# Designing an antibody Fv against a HicB family antitoxin

Target, a type II toxin-antitoxin system HicB family antitoxin: MIKYRVKLEPDDNDTVLVTAPDFPGVITFGDTREEALHHAVGAFREMIAAKIHNKEPIPAPSKIKKGEPFIVLPLQTEMKVRLYQSMMDKGVRKAELARRMKLHRQEVERILDFHQSTSLNKIESAFAALGQSLQIEVTETV

Starting Fv, with heavy (H:) and light (L:) chains each numbered sequentially: VH: QVQLVQSGAEVKKPGASVKVSCKASGYKLTDLFMHWVRQAPGQGLEWMGEIYIPSGKTNYNEKFKSRVTMTRDTSTSTVYMELSSLRSEDTAVYYCARENDEKGLDLWGQGTTVTVSS VL: DIQMTQSPSSLSASVGDRVTITCRASQGIDSFLAWYQQKPGKAPKLLIYSASSLQTGVPSRFSGSGSGTDFTFTISSLQPEDIATYYCQQFYDLPFTFGQGTKLEIK

The predicted pose of the binder on its target:
Amino acid sequence: MIKYRVKLEPDDNDTVLVTAPDFPGVITFGDTREEALHHAVGAFREMIAAKIHNKEPIPAPSKIKKGEPFIVLPLQTEMKVRLYQSMMDKGVRKAELARRMKLHRQEVERILDFHQSTSLNKIESAFAALGQSLQIEVTETV
Amino acid sequence: QVQLVQSGAEVKKPGASVKVSCKASGYKLTDLFMHWVRQAPGQGLEWMGEIYIPSGKTNYNEKFKSRVTMTRDTSTSTVYMELSSLRSEDTAVYYCARENDEKGLDLWGQGTTVTVSS
Amino acid sequence: DIQMTQSPSSLSASVGDRVTITCRASQGIDSFLAWYQQKPGKAPKLLIYSASSLQTGVPSRFSGSGSGTDFTFTISSLQPEDIATYYCQQFYDLPFTFGQGTKLEIK
């Protein structure tokens, strides 16, 4: 589970401004606190996609204090982020991942695309090609 | 202007080492891989190895693996190639080159001539 | 290692001629192939990437085709400034080997 702490503040036009201390450039707003947090998820995804496009590292989240507001990345977004981070950490090219998985380069590009849906089997196979496995944890809502 | 600027020509004796620098100018070094390629007089291009800029991990052509060291300094946007135990057959022009997203080497340094003679 | 074999090793042609250079890989490399032009005393220049895609700023008389093991580089109408040595390079697997080069001369 990837969580980013956020900062919610009133702004000049009676909306709620959202900023991300750990991810400079994530800025959005909503008419309510709930709407602002919902929009923030989309803003994080677009900024993450921009980091990947520019071949930049994705900022790591800091520890979330008790009661501090945060967003949670959707699971498929998180899995693609973690796959990208693992490739970055290991210096593995898309061509190398494709070769290990016996896939065409374009299929690997689709696996890493945040606007494409990717099957769990393919994502597991991608991590296995990097020498990694996924574990699932289900937690109670607080 | 975007360019790779290499250090100047070197004359070395057999058994010595040479360290060639390659500085990225006019852009941030955001590329993932930088490559080194050499060319002996009258000969073709020979891939020597690469360095992964974010971590400094290297992949060397096995031919050079025991004698080559590639490093980077991200604070100065500079990569280095050091070749030790030089022989006369190491006389060549040494190029650094930028990889463009697995699409080939789209930016090359001007080359550094290394002459190994007694 | 994947060996890249270019043919011919050298050729001579007239201005306006169609020139074809081939590159053969010792195993399948999909489309992970680049073509370079190197003029005397200069660094190589990328012309074609991914076997057939033209690099920005490269004249349209240059083209590439092929996939797998057999690749073709073509100059549709040779110009005087095209005197150079041409190299292919595979980007499929380490080490990223070059062909031996094709020296092009103008009559």

All structures and binding outcomes here are computational predictions, and none was measured.

## Heavy-chain CDR2 and CDR3

H:K57R was predicted to leave binding essentially unchanged. This CDR2 lysine had only grazed target K90, whereas arginine hydrogen-bonded to the backbone of K90 and G91 and rested against G91. The added contacts brought no clear benefit, so the starting design remained the parent.

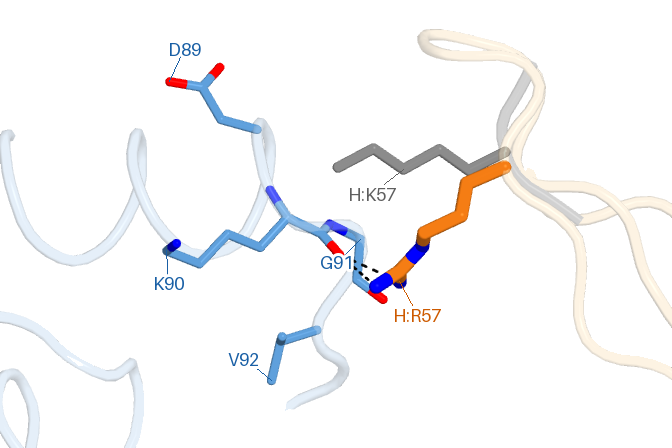
H:K57R near target K90 and G91, with the old side chain gray, the new one orange and target residues blue. Only one of the repeated predictions is pictured each time, with dashes for its possible hydrogen bonds; the text counts only contacts that most of the models share.

H:D101W/H:K103E, in CDR3, was predicted to bind more tightly and became the parent. H:D101 had formed a salt bridge with target K55. Tryptophan gave that up but lay against K55, M87, M88 and K94, while H:E103 brushed K94 from a position that had made no stable contact. Burying methionines and lysine stems under a large ring may have helped, as may removing a positive charge near a basic surface.

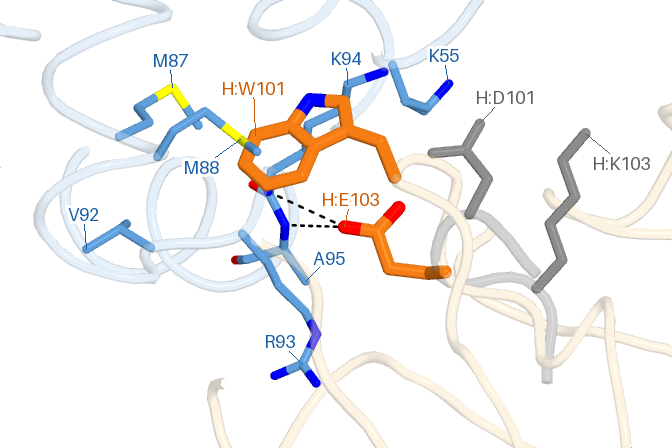
H:D101W/H:K103E with target K55, M87, M88 and K94.

H:W101M was predicted to be tolerated, with no gain. Methionine kept the contact with target K55 but lost M87, M88 and K94, a loss that left the neutral result unexplained. The parent kept tryptophan.

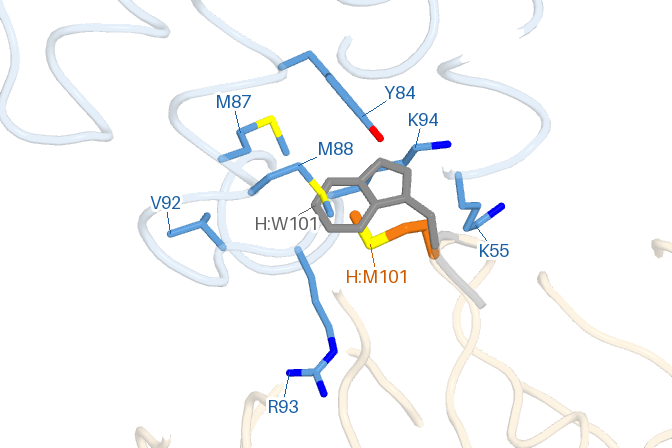
H:W101M with target K55, M87, M88 and K94.

H:P54R was predicted to be advantageous and was carried forward. The CDR2 proline had no lasting contact with the target, but arginine reached M88 and formed a salt bridge with D89. Pairing with an acid on this largely basic surface probably explained the gain.

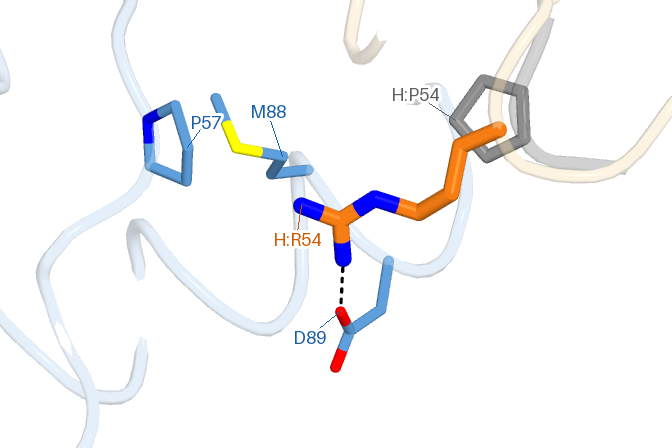
H:P54R beside target M88 and D89.

## The surface from R93 to R105 and its neighbors

H:E102F/L:D30S was predicted to bind more weakly than the parent. H:E102 had lain against target R93 and K94 and hydrogen-bonded to the backbone of K94 and A95. Phenylalanine sat against H53 and K55 instead, and the binding pose shifted. In light CDR1, serine kept the backbone hydrogen bond to target R105 but lost the aspartate's packing there. Either mutation could have been responsible, and neither was kept.

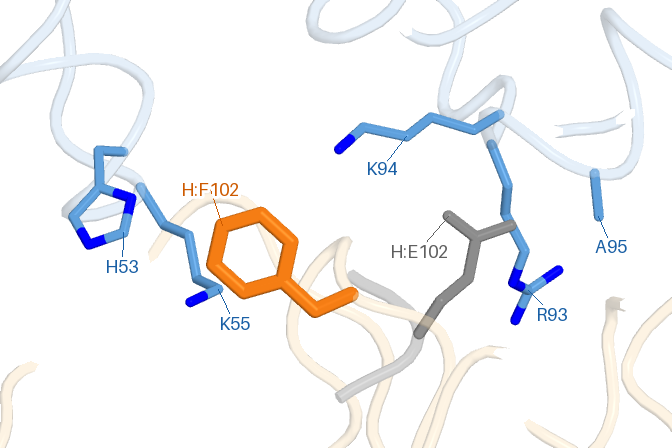
H:E102F with target H53, K55, R93, K94 and A95.

H:F33H/H:E99L/L:Y92K was predicted to be severely damaging. Histidine still touched target R93 and hydrogen-bonded to the G91 backbone, but leucine could not replace the salt bridge from H:E99 to R93. As the pose moved, the bridge from H:E50 to R93 broke too. L:K92 lost the tyrosine's packing and backbone hydrogen bond with target R99. Removing an acid and adding a base among these arginines was probably a poor electrostatic match.

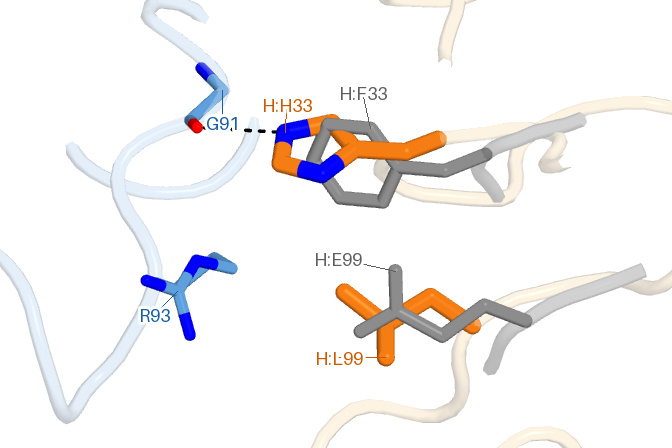
H:F33H/H:E99L near target G91 and R93.

For H:D31I/H:W101A/L:Y92V, much weaker binding was predicted. In heavy CDR1, isoleucine extended the aspartate's contact with target M88 to K55 and E56. However, H:W101, which in this parent covered K55, M88 and G91 through R93, shrank to an alanine touching only K55. L:V92 no longer reached R99. Losing both aromatic side chains likely outweighed anything the isoleucine added.

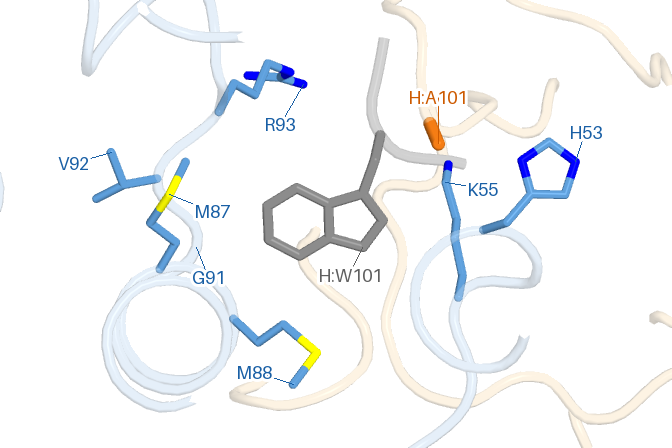
H:W101A with target K55, M88, G91, V92 and R93.

H:E50Y/H:R54F/L:S31Q was also predicted to bind far more weakly. Tyrosine hydrogen-bonded to target R93 and phenylalanine touched D89, but both replaced salt bridges. L:Q31 kept the serine's hydrogen bond to target R105, although the one from L:S50 disappeared. The result suggested that neutral contacts were poor substitutes for the charge pairs.

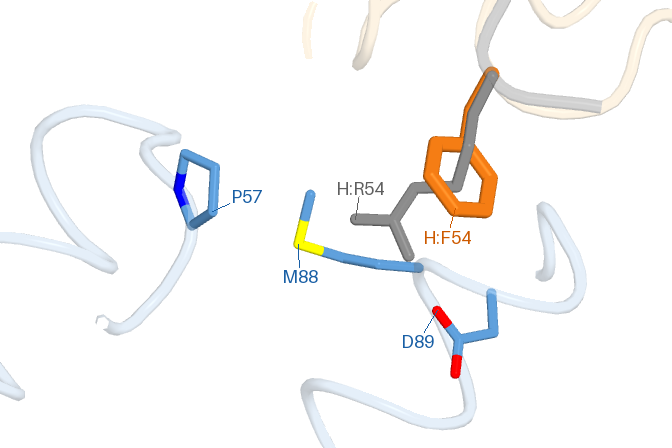
H:R54F beside target M88 and D89.

L:D30M/L:S50T was predicted to be damaging, though less severely. Methionine lay against target H104 and R105 without the aspartate's hydrogen bond to the R105 backbone. In light CDR2, threonine touched R105 but lost the serine's hydrogen bond. Trading polar bonds and a negative charge for packing apparently did not suit this arginine, and the parent stood.

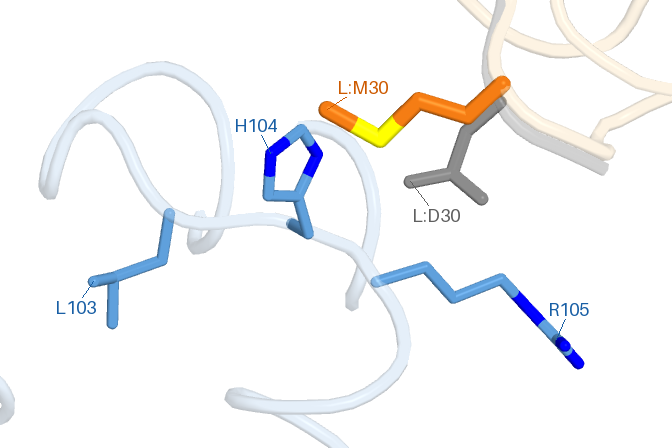
L:D30M beside target H104 and R105.

## Heavy-chain CDR1 and CDR3 around I52 to P57

H:D31F/H:L32N/H:E102F was predicted to bind more tightly and became the parent. Where H:D31 had touched only target M88, phenylalanine also covered K55, E56 and P57, with its backbone hydrogen-bonded to K55. H:N32 just reached K55, where the leucine had lacked a stable contact. H:F102 gave up the glutamate's contacts with R93 through A95 for H53, and H:W101 gained I52, H53 and Y84. The broader nonpolar coverage plausibly helped. H:E102F had earlier been part of a mutant predicted to bind more weakly, so its own effect remained unclear.

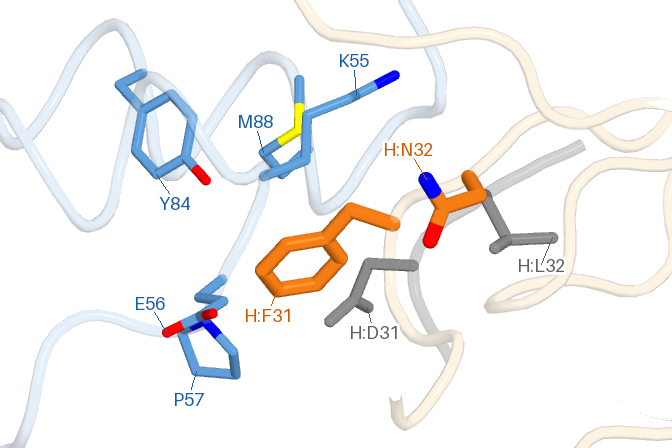
H:D31F/H:L32N with target K55, E56, P57 and M88.

H:F31I/H:W101A/L:F96Y was predicted to weaken binding sharply. Isoleucine retained the phenylalanine's packing partners but not its backbone hydrogen bond, and L:Y96 added a hydrogen bond to target R93 while still lying against it. H:W101 had contacted target I52, H53, K55, Y84, K94 and L112, whereas alanine reached only N54 and K55. Vacating that site was the likeliest cause.

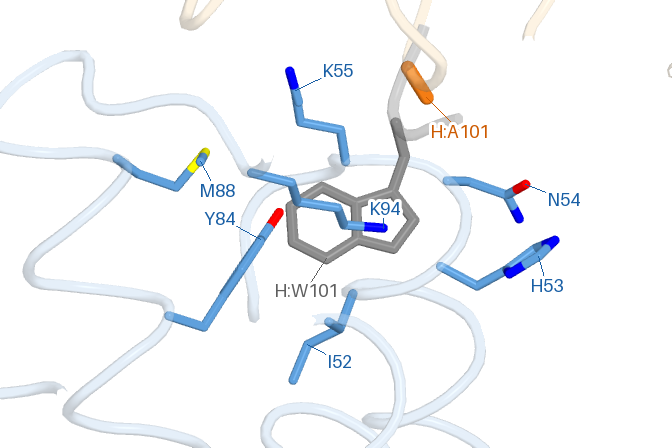
H:W101A with target I52, H53, N54, K55, Y84 and K94.

H:W101Q/H:E103Y was likewise predicted to be very damaging. Glutamine touched only target K55. Tyrosine kept the hydrogen bond from position H:103 to the K94 backbone and reached R93, but lost the glutamate's hold on A95. H:F31 also parted from K55. A polar amide was probably a poor replacement for the indole, though the lost acid may have mattered too.

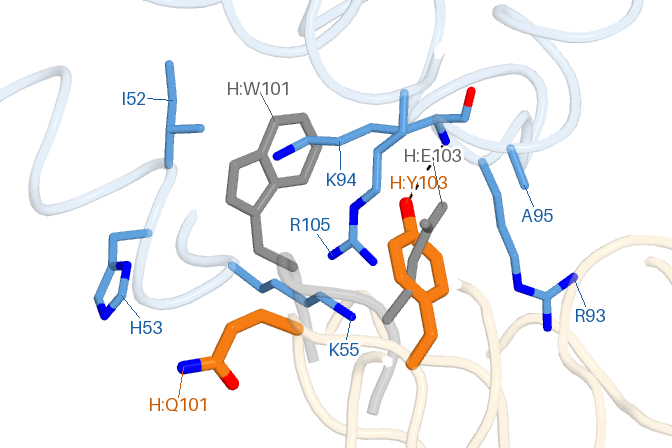
H:W101Q/H:E103Y with target I52, H53, K55, R93, K94 and A95.

H:F31T alone was predicted to bind more weakly. Threonine kept the backbone hydrogen bond to target K55, added another to the K55 backbone and still touched M88, but no longer packed against K55, E56 or P57. This isolated change suggested that covering the loop mattered more than extra hydrogen bonding. Phenylalanine stayed.

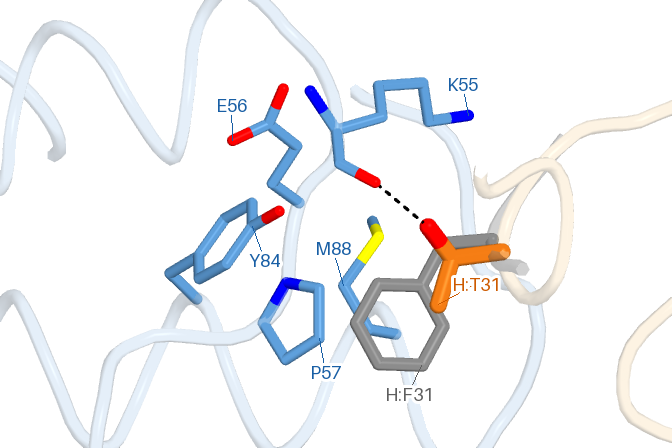
H:F31T with target K55, E56, P57 and M88.

## Heavy-chain CDR3, CDR2 and the light-chain loops

H:W101A/L:D30S/L:D93S was predicted to bind much more weakly. Alanine retained target H53, K55 and the backbone bond to K94, but lost I52, Y84 and L112. L:S30 still hydrogen-bonded to the R105 backbone without packing against H104 or R105, and L:S93 touched R99 without the aspartate's salt bridge. Nonpolar burial and charge complementarity were reduced together, so the cost could not be assigned to either.

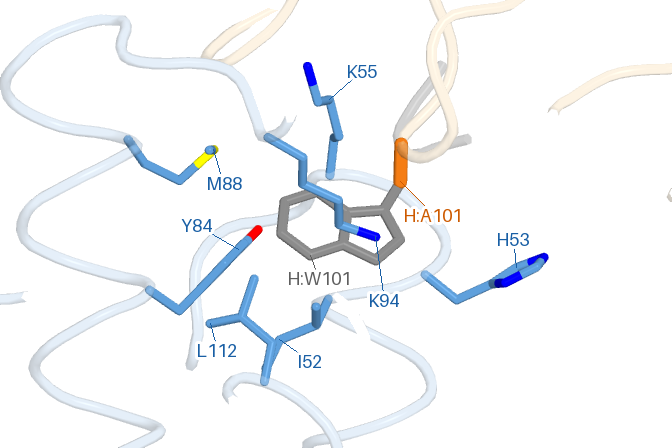
H:W101A with target I52, H53, K55, Y84, K94 and L112.

With H:E103W/L:F91I/L:Y92D, the predicted loss of binding was again large. Tryptophan left the glutamate's site at target K94 and A95 for K55, the pose changed, and H:F31 lost K55 and E56. L:I91 lost the phenylalanine's faint contact with A95. L:D92 kept the backbone bond to target R99 and exchanged ring packing for a salt bridge, which evidently could not offset the disruption.

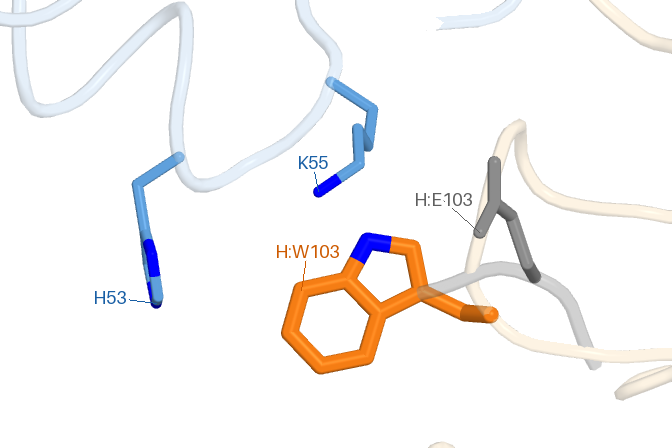
H:E103W near target H53 and K55, with the old binder laid onto the new pose.

H:R54K/L:D93E was predicted to be tolerated, binding about as well as the parent. Lysine preserved the salt bridge to target D89, consistent with charge being what mattered there. L:E93 lost the aspartate's bridge and only skimmed target R99, suggesting that this bridge was not essential. The parent was retained.

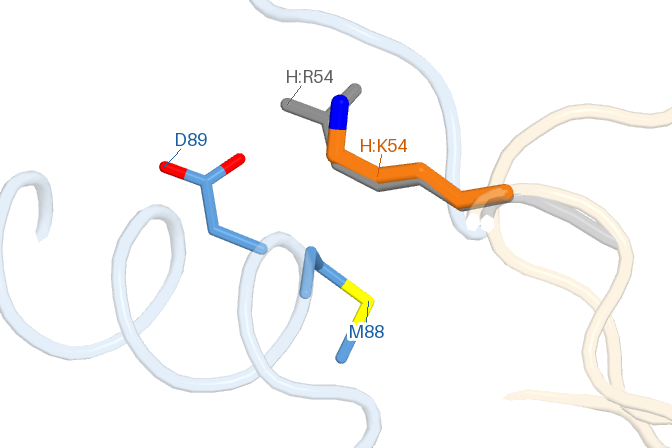
H:R54K beside target M88 and D89.

## What this target wants from a binder

The best design carried H:D31F/H:L32N/H:P54R/H:D101W/H:E102F/H:K103E with an unchanged light chain. It was predicted to bind far more tightly than the start, through a confidently modelled interface.

Final sequence: VH: QVQLVQSGAEVKKPGASVKVSCKASGYKLTFNFMHWVRQAPGQGLEWMGEIYIRSGKTNYNEKFKSRVTMTRDTSTSTVYMELSSLRSEDTAVYYCARENWFEGLDLWGQGTTVTVSS VL: DIQMTQSPSSLSASVGDRVTITCRASQGIDSFLAWYQQKPGKAPKLLIYSASSLQTGVPSRFSGSGSGTDFTFTISSLQPEDIATYYCQQFYDLPFTFGQGTKLEIK

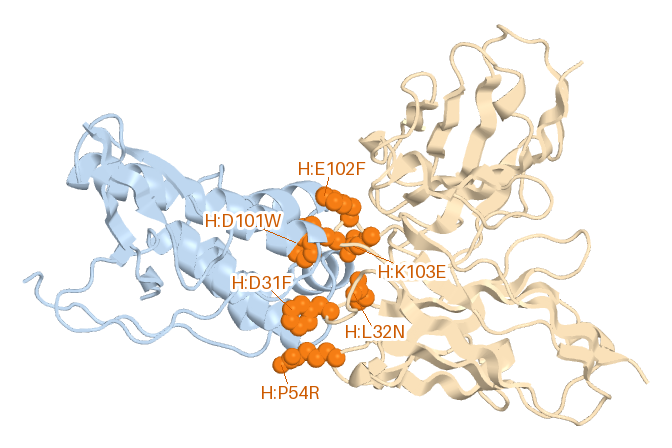
The final complex, with the target pale blue, the binder pale orange and side chains that differ from the start as orange spheres.

The predictions favored bulky nonpolar side chains on one side of the interface: phenylalanine at H:31 over target K55 to P57 and M88, and tryptophan at H:101 against I52, H53, Y84 and L112. Methionine was tolerated at H:101 in an earlier parent, but every mutant with alanine or glutamine there fared much worse, always alongside other mutations.

Elsewhere they favored complementary charge, most clearly a base at H:54 for target D89. Evidence from combined mutations supported acids at H:50 and H:99 around R93, glutamate at H:103 by K94 and A95, tyrosine at L:92 against R99, and L:D30 with small polar neighbors at R105.

The changes to avoid, by these predictions, were shrinking the aromatics at H:31, H:101 and L:92, and neutralizing the acids that faced the target's R93 and R105. Extra hydrogen bonds alone did not improve predicted binding.